# Varying a nanobody against the copper chaperone PCu(A)C

The target is the copper chaperone PCu(A)C from a Dadabacteria bacterium.

Target sequence: MRKRLLFLLLFFLLPAPLAHGEGISVKDPWVRQNPPGTSVTAAYMVIENPGADDELLGISCACAREASIHVIEMKEDSDSMVMREVPSIAVPSGASLALSPGGTHVMLMGLSGDMDKSVVLELEFRSGARISVTAPVLSPKAARKHDHH

Starting nanobody, numbered sequentially like the target: QVQLVESVGGLVQPGDSLRLSCAASGPDFDDYVMAWFRQVPGKEREFVSHIRTDGRTKYADSVEGRFTISRDSAKRTVYLQMNTLAPEDTAAYYCAAVDSSGPADENFLFWESWGQGTLVTVSS

A model of the two together, with the target as the first chain:
């Protein structure tokens, strides 16, 4: 009961969008253009956190029915990789967390029809920060030319 | 950027064999890992086989022992020999390529270049 009253007061007194989380920024967001006839793709970005420890809880996109965070784990032989879904990923104080092909990434599943040239991704953090970014839909080769790291 | 064109597929009977080819255009064929994927409408694109630049191969469990991938650098072509075909092998078959500096992966999202696909139908 006390917790619900606090949320109602905060929401009513602070109508500000939570998309501008304190200190956290998202750089170079992009979504892989899915091959024709597929309903799954991936989203990539760099998350920078100059503030306190935080945690990415999820990403959503109107372009997809659901989204999930995945990590890549190498098996004993170097030719085998396994994707594992995780409920969240840490974004420690001062970290620059890359979500990249062949590494940690977000799967977008249940794509409905052709994607536009760009999509809006909404990120939700444990701190309560919510960040909305516009991500171009790119082929992997076009994304490498776009990436200046 | 490599461009990939698959051969014409076909309609075959159960137990038949069929050989697919994929011609690669552009430079540096020998720098690419080559793969075959397949897709049934309404399902996700699934890994069939890949062949690395040094000739090492990998197969999905469902095709191992029946399918053979090979490559010919002089013709800039990758092949898929499909033996003992069953109705379950009916799909659109796609050729794919990725630069050899990255790991070859069964997840189709890691593959950079794709052909337009070719239909293989095995009667039921």
């Amino acid at each position: 009961m006390r917790k619900r009253l606090l949320f109602l007061l905060l929401f009513f007194l602070l109508p500000a969008p939570l998309a501008h989380g304190e200190g956290i920024s998202v750089k170079d967001p992009w979504v892989r253009q899915n091959p024709p006839g597929t309903s799954v793709t991936a989203a990539y970005m760099v998350i920078e956190n100059p503030g306190a420890d935080d945690e990415l809880l999820g990403i959503s996109c109107a372009c997809a029915r659901e989204a999930s965070i995945h990590v890549i784990e190498m098996k004993e032989d170097s030719d085998s990789m396994v994707m594992r879904e995780v409920p969240s990923i840490a974004v420690p104080s001062g970290a620059s967390l890359a979500l990249s092909p062949g590494g940690t990434h977000v799967m977008l599943m249940g794509l409905s029809g052709d994607m536009d040239k760009s999509v809006v991704l909404e990120l939700e953090f444990r701190s309560g920060a919510r960040i909305s970014v516009t991500a171009p839909v790119l082929s992997p080769k076009a994304a490498r030319k776009h990436d200046h790291h | 950027q490599v461009q990939l064109v698959e051969s014409v597929g076909g309609l075959v009977q159960p137990g038949d064999s069929l050989r697919l080819s994929c011609a690669a255009s552009g430079p540096d064929f020998d720098d690419y890992v080559m793969a075959w994927f397949r897709q049934v409408p309404g399902k996700e694109r699934e890994f069939v086989s890949h062949i690395r630049t040094d000739g090492r191969t990998k197969y999905a469990d469902s095709v191992e022992g029946r399918f053979t991938i090979s490559r010919d650098s002089a013709k800039r072509t990758v092949y898929l020999q499909m033996n003992t075909l069953a109705p379950e092998d009916t799909a659109a078959y796609y050729c794919a390529a990725v630069d050899s500096s990255g790991p070859a992966d069964e997840n189709f999202l890691f593959w950079e270049s794709w052909g337009q696909g070719t239909l293989v139908t095995v009667s039921s």

All structures and binding effects here are computed predictions, and none is an experimental finding.

## The CDR2 and CDR3 loops

D105L and E112Y remove two acids from CDR3. The parent sequence, meaning the best so far, has no reliable pose, so its contacts are unknown. Do these changes make the association less stable?

Prediction: No, stability is about the same. The pose remains uncertain, and the parent sequence stays.

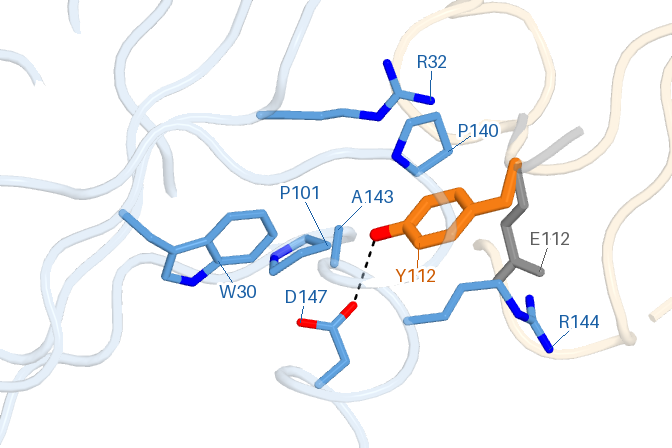
E112Y near target Arg32, Pro140 and Arg144, with the old side chain gray, the new one orange and target residues blue. Dashes in these pictures mark polar contacts in a single prediction; only those that persist from model to model count as bonds in the text.

R56Q removes a positive charge from CDR2, while E112R reverses a charge in CDR3. Would this variant lose grip?

Prediction: Yes, its grip would loosen. With neither structure settled, contacts cannot explain why.

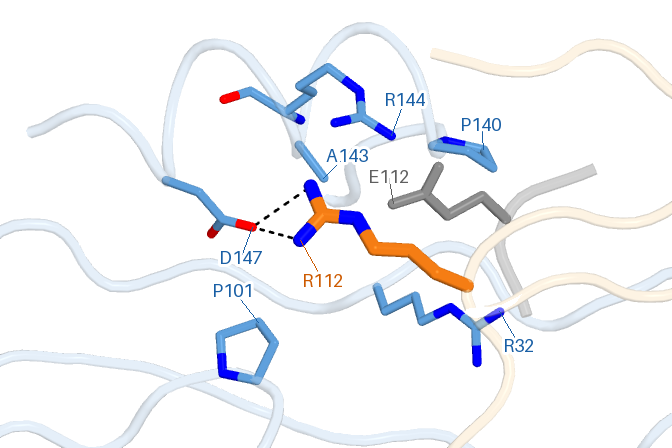
E112R near target Arg32, Pro140 and Arg144.

R52L puts a hydrophobic residue in CDR2, and P103S removes a rigid proline from CDR3. Is binding preserved, improved or reduced?

Prediction: Roughly preserved. No dependable pose emerges, and neither change is kept.

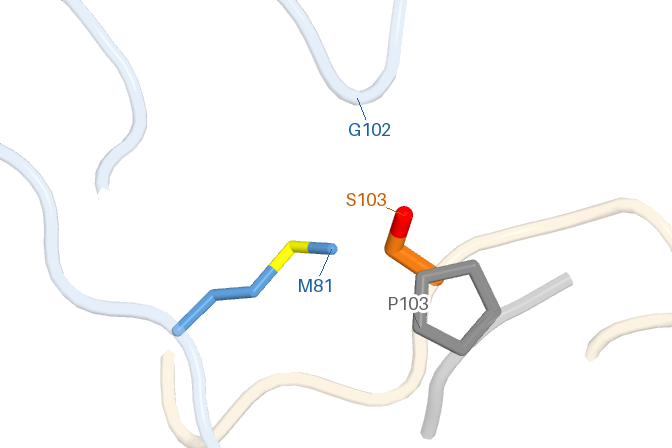
P103S near target Met81 and Gly102.

F110H gives CDR3 a smaller, more polar ring. Does it improve recognition of the target?

Prediction: No, recognition worsens. Lost hydrophobic surface may matter, but the uncertain pose leaves this a guess.

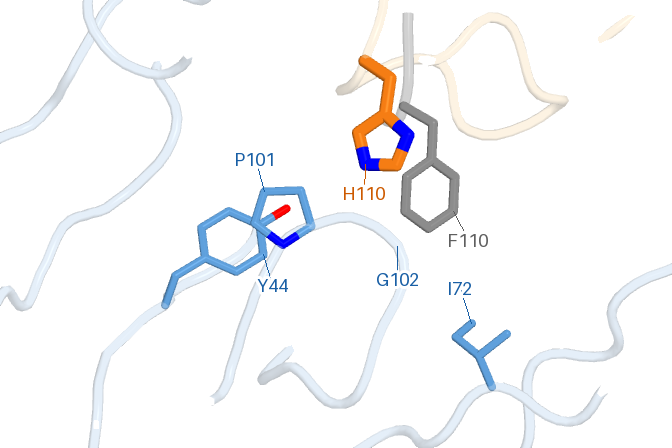
F110H near target Tyr44, Ile72 and Pro101.

True or false: P103S on its own alters binding very little.

Prediction: True. Freeing the backbone here does not settle the pose, and the proline stays.

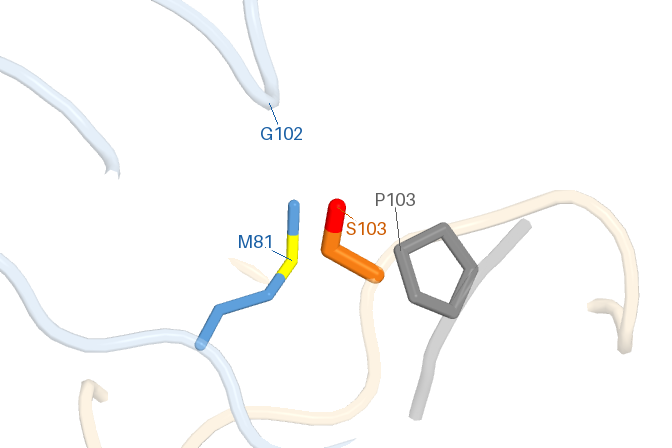
P103S alone, near target Met81 and Gly102.

L109I moves a side-chain branch closer to the CDR3 backbone. Does it destabilize the association?

Prediction: No, stability is similar. Ile109 can be placed against target Thr41, Ala42 and Met107, but brings no clear advantage and is dropped.

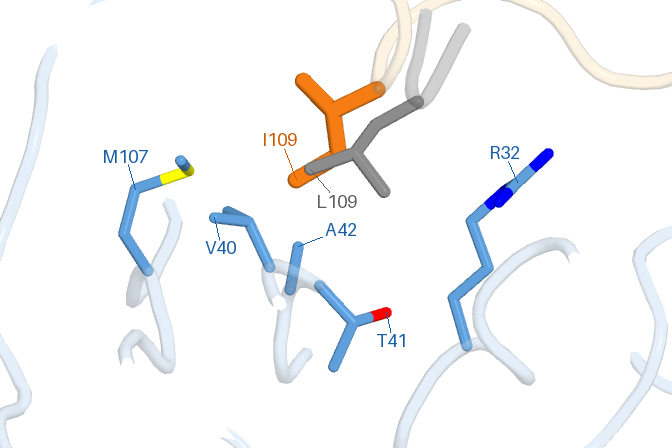
L109I near target Thr41, Ala42 and Met107.

R56L in CDR2 now accompanies L109I. Would the variant lose grip?

Prediction: No, its grip stays about the same. Leu56 has no consistent partner, while Ile109 meets target Met107 and hydrogen-bonds through its backbone to target Arg32. The starting nanobody remains the parent sequence.

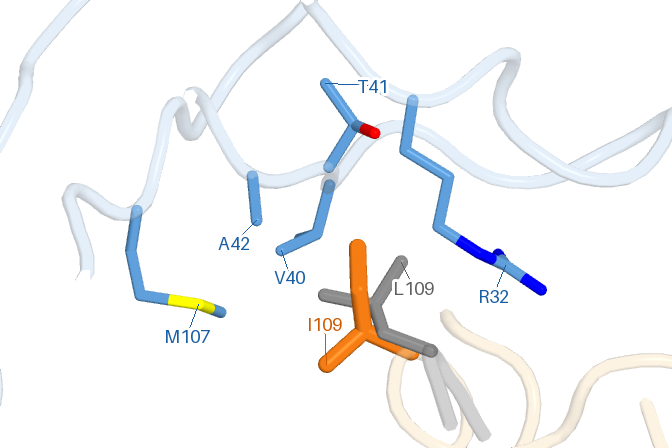
L109I near target Arg32 and Met107.

## The middle of CDR3

A104V adds a branched side chain, and D105G removes an acid beside it. Neither old residue has reliably known contacts. Is binding preserved, improved or reduced?

Prediction: Greatly improved, and this becomes the parent sequence. Val104 forms a backbone-to-backbone hydrogen bond with target Met81, which Gly105 only grazes. Glycine's flexibility may let the loop lie along that target strand, though the two changes cannot be separated.

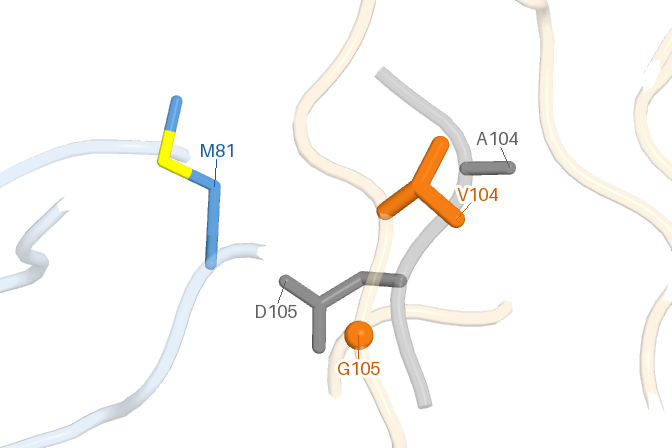
A104V and D105G beside target Met81.

N107H replaces a binder asparagine that rests on target Met83. Does recognition improve?

Prediction: No, it is essentially unaffected. Histidine rests on the same methionine, apparently adding little, and is not adopted here.

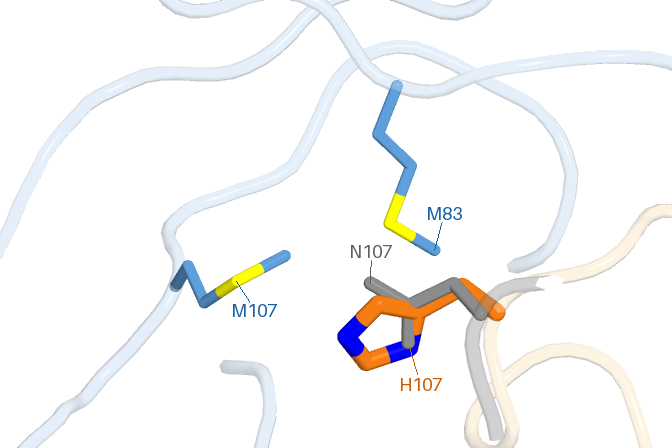
N107H near target Met83 and Met107.

Binder Gly102 has no lasting target contact. True or false: G102M alters binding very little.

Prediction: False; binding improves, and the change is kept. Met102 lies against target Pro101, probably adding hydrophobic contact that glycine cannot supply.

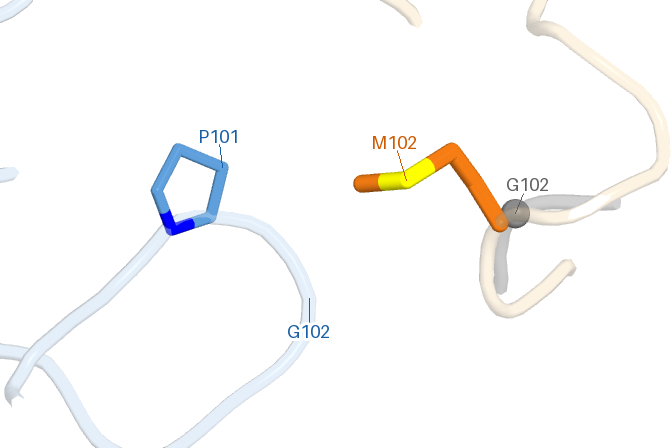
G102M near target Pro101 and Gly102.

V104Y enlarges the residue whose backbone pairs with target Met81. Is the association less stable?

Prediction: No, it is about as stable. The backbone bond survives, suggesting that it matters more than side-chain size. Binder Arg52 trades its hydrogen bond to the backbone of target Asp79 for simple contact. Valine stays.

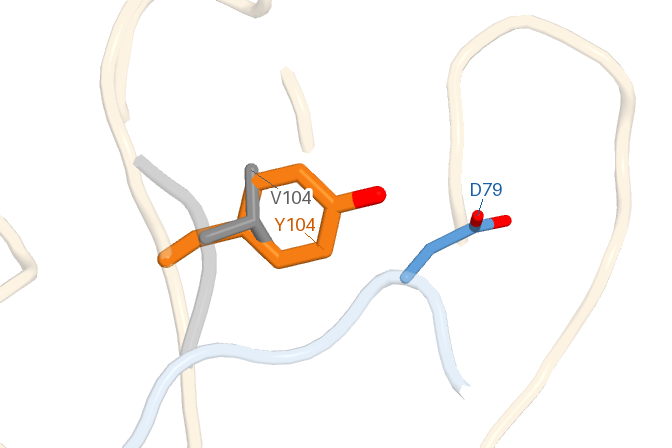
V104Y with target Asp79.

G105P and F108L replace the glycine grazing target Met81 and a ring covering target Pro35, Thr38 and Val40. Would the variant lose grip?

Prediction: Yes, its grip would loosen greatly. Pro105 presses on Met81, but binder Val104 loses its backbone bond there, and Leu108 misses Val40. Neighboring contacts shift too. Proline may distort the loop, although neither change is tested alone.

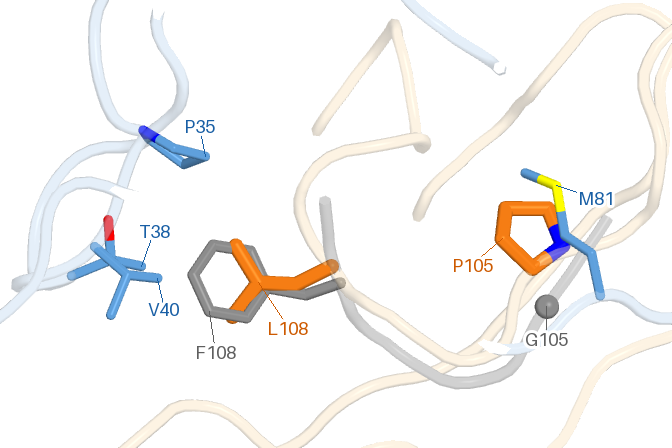
F108L and G105P near target Pro35, Thr38, Val40 and Met81.

## Glu112 and Phe110 of CDR3

E112L replaces a glutamate that touches target Pro140 and forms a salt bridge with target Arg144. Is binding preserved, improved or reduced?

Prediction: Sharply reduced. The nanobody adopts a different pose, with Leu112 against target Pro35. The salt bridge probably helps anchor this parent sequence; the earlier neutral variant containing E112Y had no settled pose to lose.

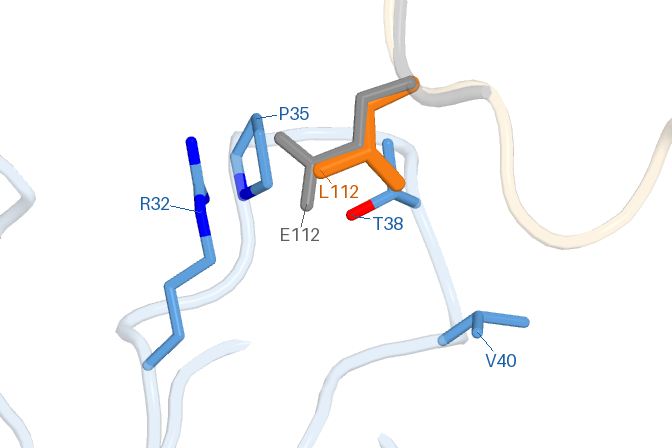
E112L near target Arg32, Pro35, Thr38 and Val40, with the parent binder superposed on the variant.

F110S replaces a ring nestled against target Ile72, Met81, Val82 and Met83. Does recognition improve?

Prediction: No, it becomes much worse. Ser110 holds no steady contact. This greasy patch seems to need a large nonpolar partner, consistent with the F110H result.

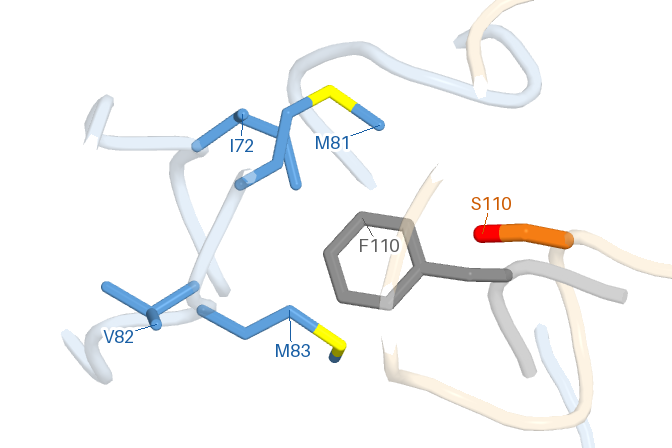
F110S near target Ile72, Met81, Val82 and Met83.

## Around target Lys75 and Met81

K58D replaces a CDR2 lysine that hydrogen-bonds to target Ser78 and sits near the like charge of target Lys75. F108L shrinks the ring on target Pro35, Thr38 and Val40. True or false: together they alter binding very little.

Prediction: False; binding improves, and both changes are kept. Asp58 hydrogen-bonds to target Ser80, and Leu108 retains Thr38 and Val40. Relief of charge repulsion is a plausible cause, though not isolated. Leucine's acceptability here also points to proline as the trouble in the G105P variant.

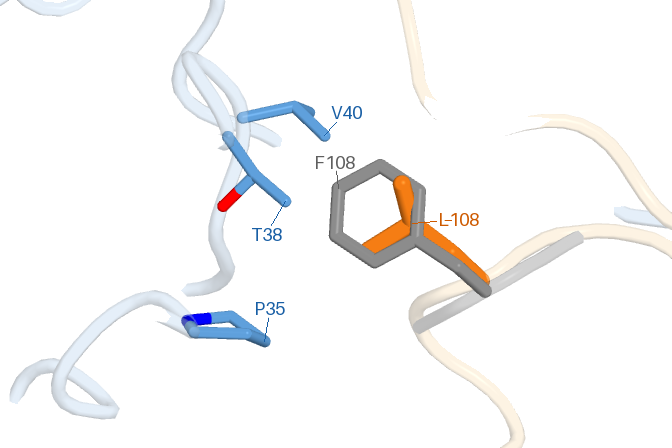
F108L near target Pro35, Thr38 and Val40.

G105T replaces the glycine brushing target Met81, while F110Y adds a hydroxyl to the ring on target Ile72 and Met81 through Met83. Is the association less stable?

Prediction: Yes, far less stable. Thr105 still only brushes Met81, and Tyr110 leaves the patch for target Gly102. New polar contacts, including a salt bridge from binder Asp58 to target Lys75, do not compensate. The hydroxyl, a stiffer backbone or both could be responsible.

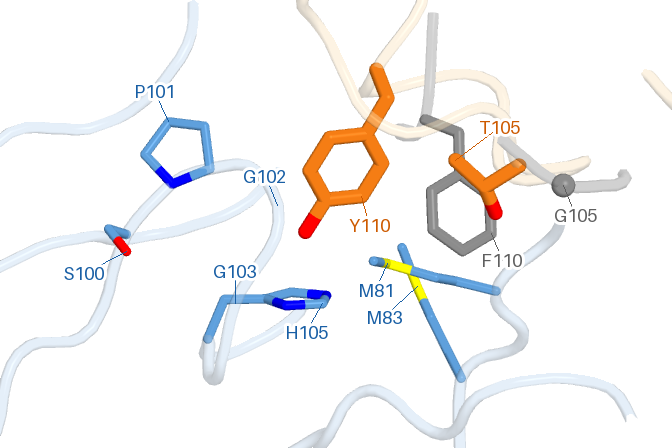
F110Y and G105T near target Met81, Met83 and Gly102.

M102L, P103I, E106M and N107H arrive together. In the parent sequence, Met102 touches target Pro101, Pro103 touches target Met81 and Gly102, Glu106 forms a salt bridge with target Lys75, and Asn107 rests on target Met83. Would the variant lose grip?

Prediction: No, its grip would tighten, making it the new parent sequence. Leu102 just reaches target Arg144, and Ile103 keeps the proline's partners. Met106 lies against target Lys75, Ser80 and Val82 and adds a backbone bond with Met81, while His107 touches target Met83 and Met107.

Binder Asp61 takes over the salt bridge to Lys75, and binder His50 and Asp58 gain hydrogen bonds to the target, although binder Leu109 loses contact with target Met83 and Met107. Fuller backbone pairing and packing may explain the gain, but no single change can take the credit.

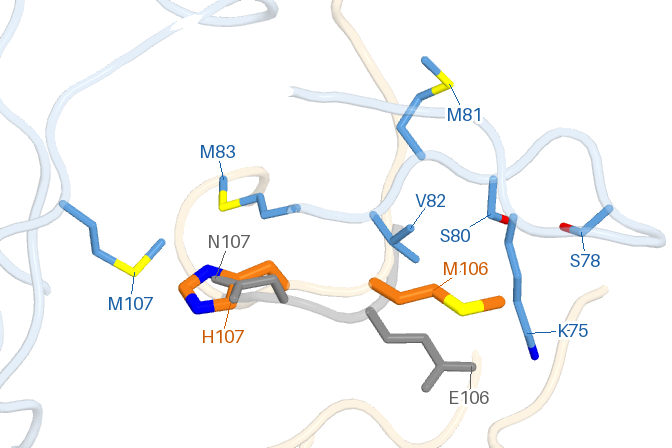
E106M and N107H near target Lys75, Ser80, Met81, Val82, Met83 and Met107.

## CDR3 beside target Arg32

L109W enlarges a leucine that contacts target Arg32 and Thr41 and hydrogen-bonds through its backbone to Arg32. Is binding preserved, improved or reduced?

Prediction: Greatly reduced, so leucine stays. Trp109 keeps the backbone bond, hydrogen-bonds to target Tyr44 and reaches target Ala42, Ile72, Met83, Pro101, His105 and Met107. These added contacts do not explain the loss; the bulky ring may crowd a site that accepted isoleucine earlier.

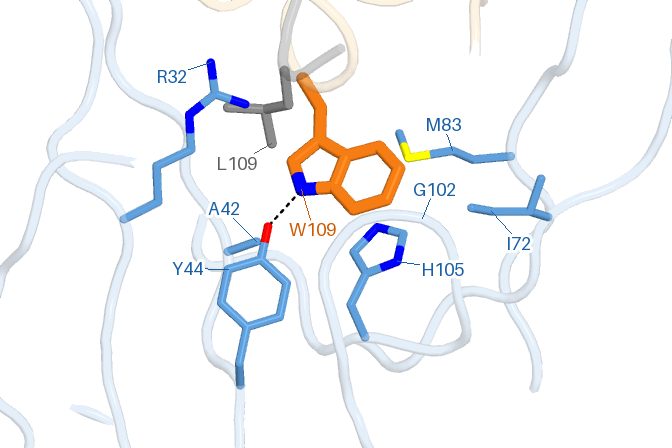
L109W near target Arg32, Ala42, Tyr44, Ile72, Met83 and His105.

## What the target wants from a binder

The best design carries K58D, G102L, P103I, A104V, D105G, E106M, N107H and F108L. It has a confident modelled interface and is predicted to bind far better than the starting nanobody.

Final sequence: QVQLVESVGGLVQPGDSLRLSCAASGPDFDDYVMAWFRQVPGKEREFVSHIRTDGRTDYADSVEGRFTISRDSAKRTVYLQMNTLAPEDTAAYYCAAVDSSLIVGMHLLFWESWGQGTLVTVSS

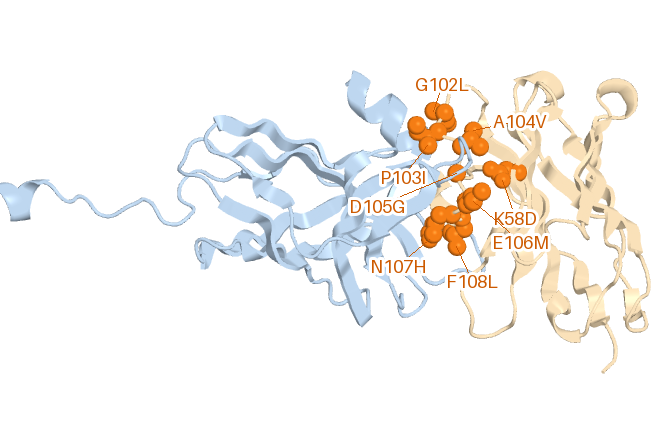
The whole final complex, with the target pale blue, the binder pale orange and side chains that differ from the start as orange spheres.

The predictions favor a CDR3 that pairs its backbone with target Met81 through Val104 and Met106, with flexible Gly105 between them. They favor Phe110 on the hydrophobic patch of target Ile72, Met81 and Met83, a medium aliphatic residue at binder position 109, and nonpolar contact from position 108 to target Pro35, Thr38 and Val40. Binder positions 104 and 107 tolerate some variety.

Around this core, the predictions favor complementary charges. Binder Glu112 faces target Arg144, and binder Asp61 faces target Lys75, near which binder Asp58 hydrogen-bonds to target Ser78 and Ser80. Binder Arg52 and Arg56 pair with target Asp79, though their value in this pose is untested.

The models argue against small or polar replacements for Phe110, tryptophan at 109 and loss of the acid at 112. Less certainly, since these changes never appear alone, they also disfavor proline or threonine at 105 and lysine at 58.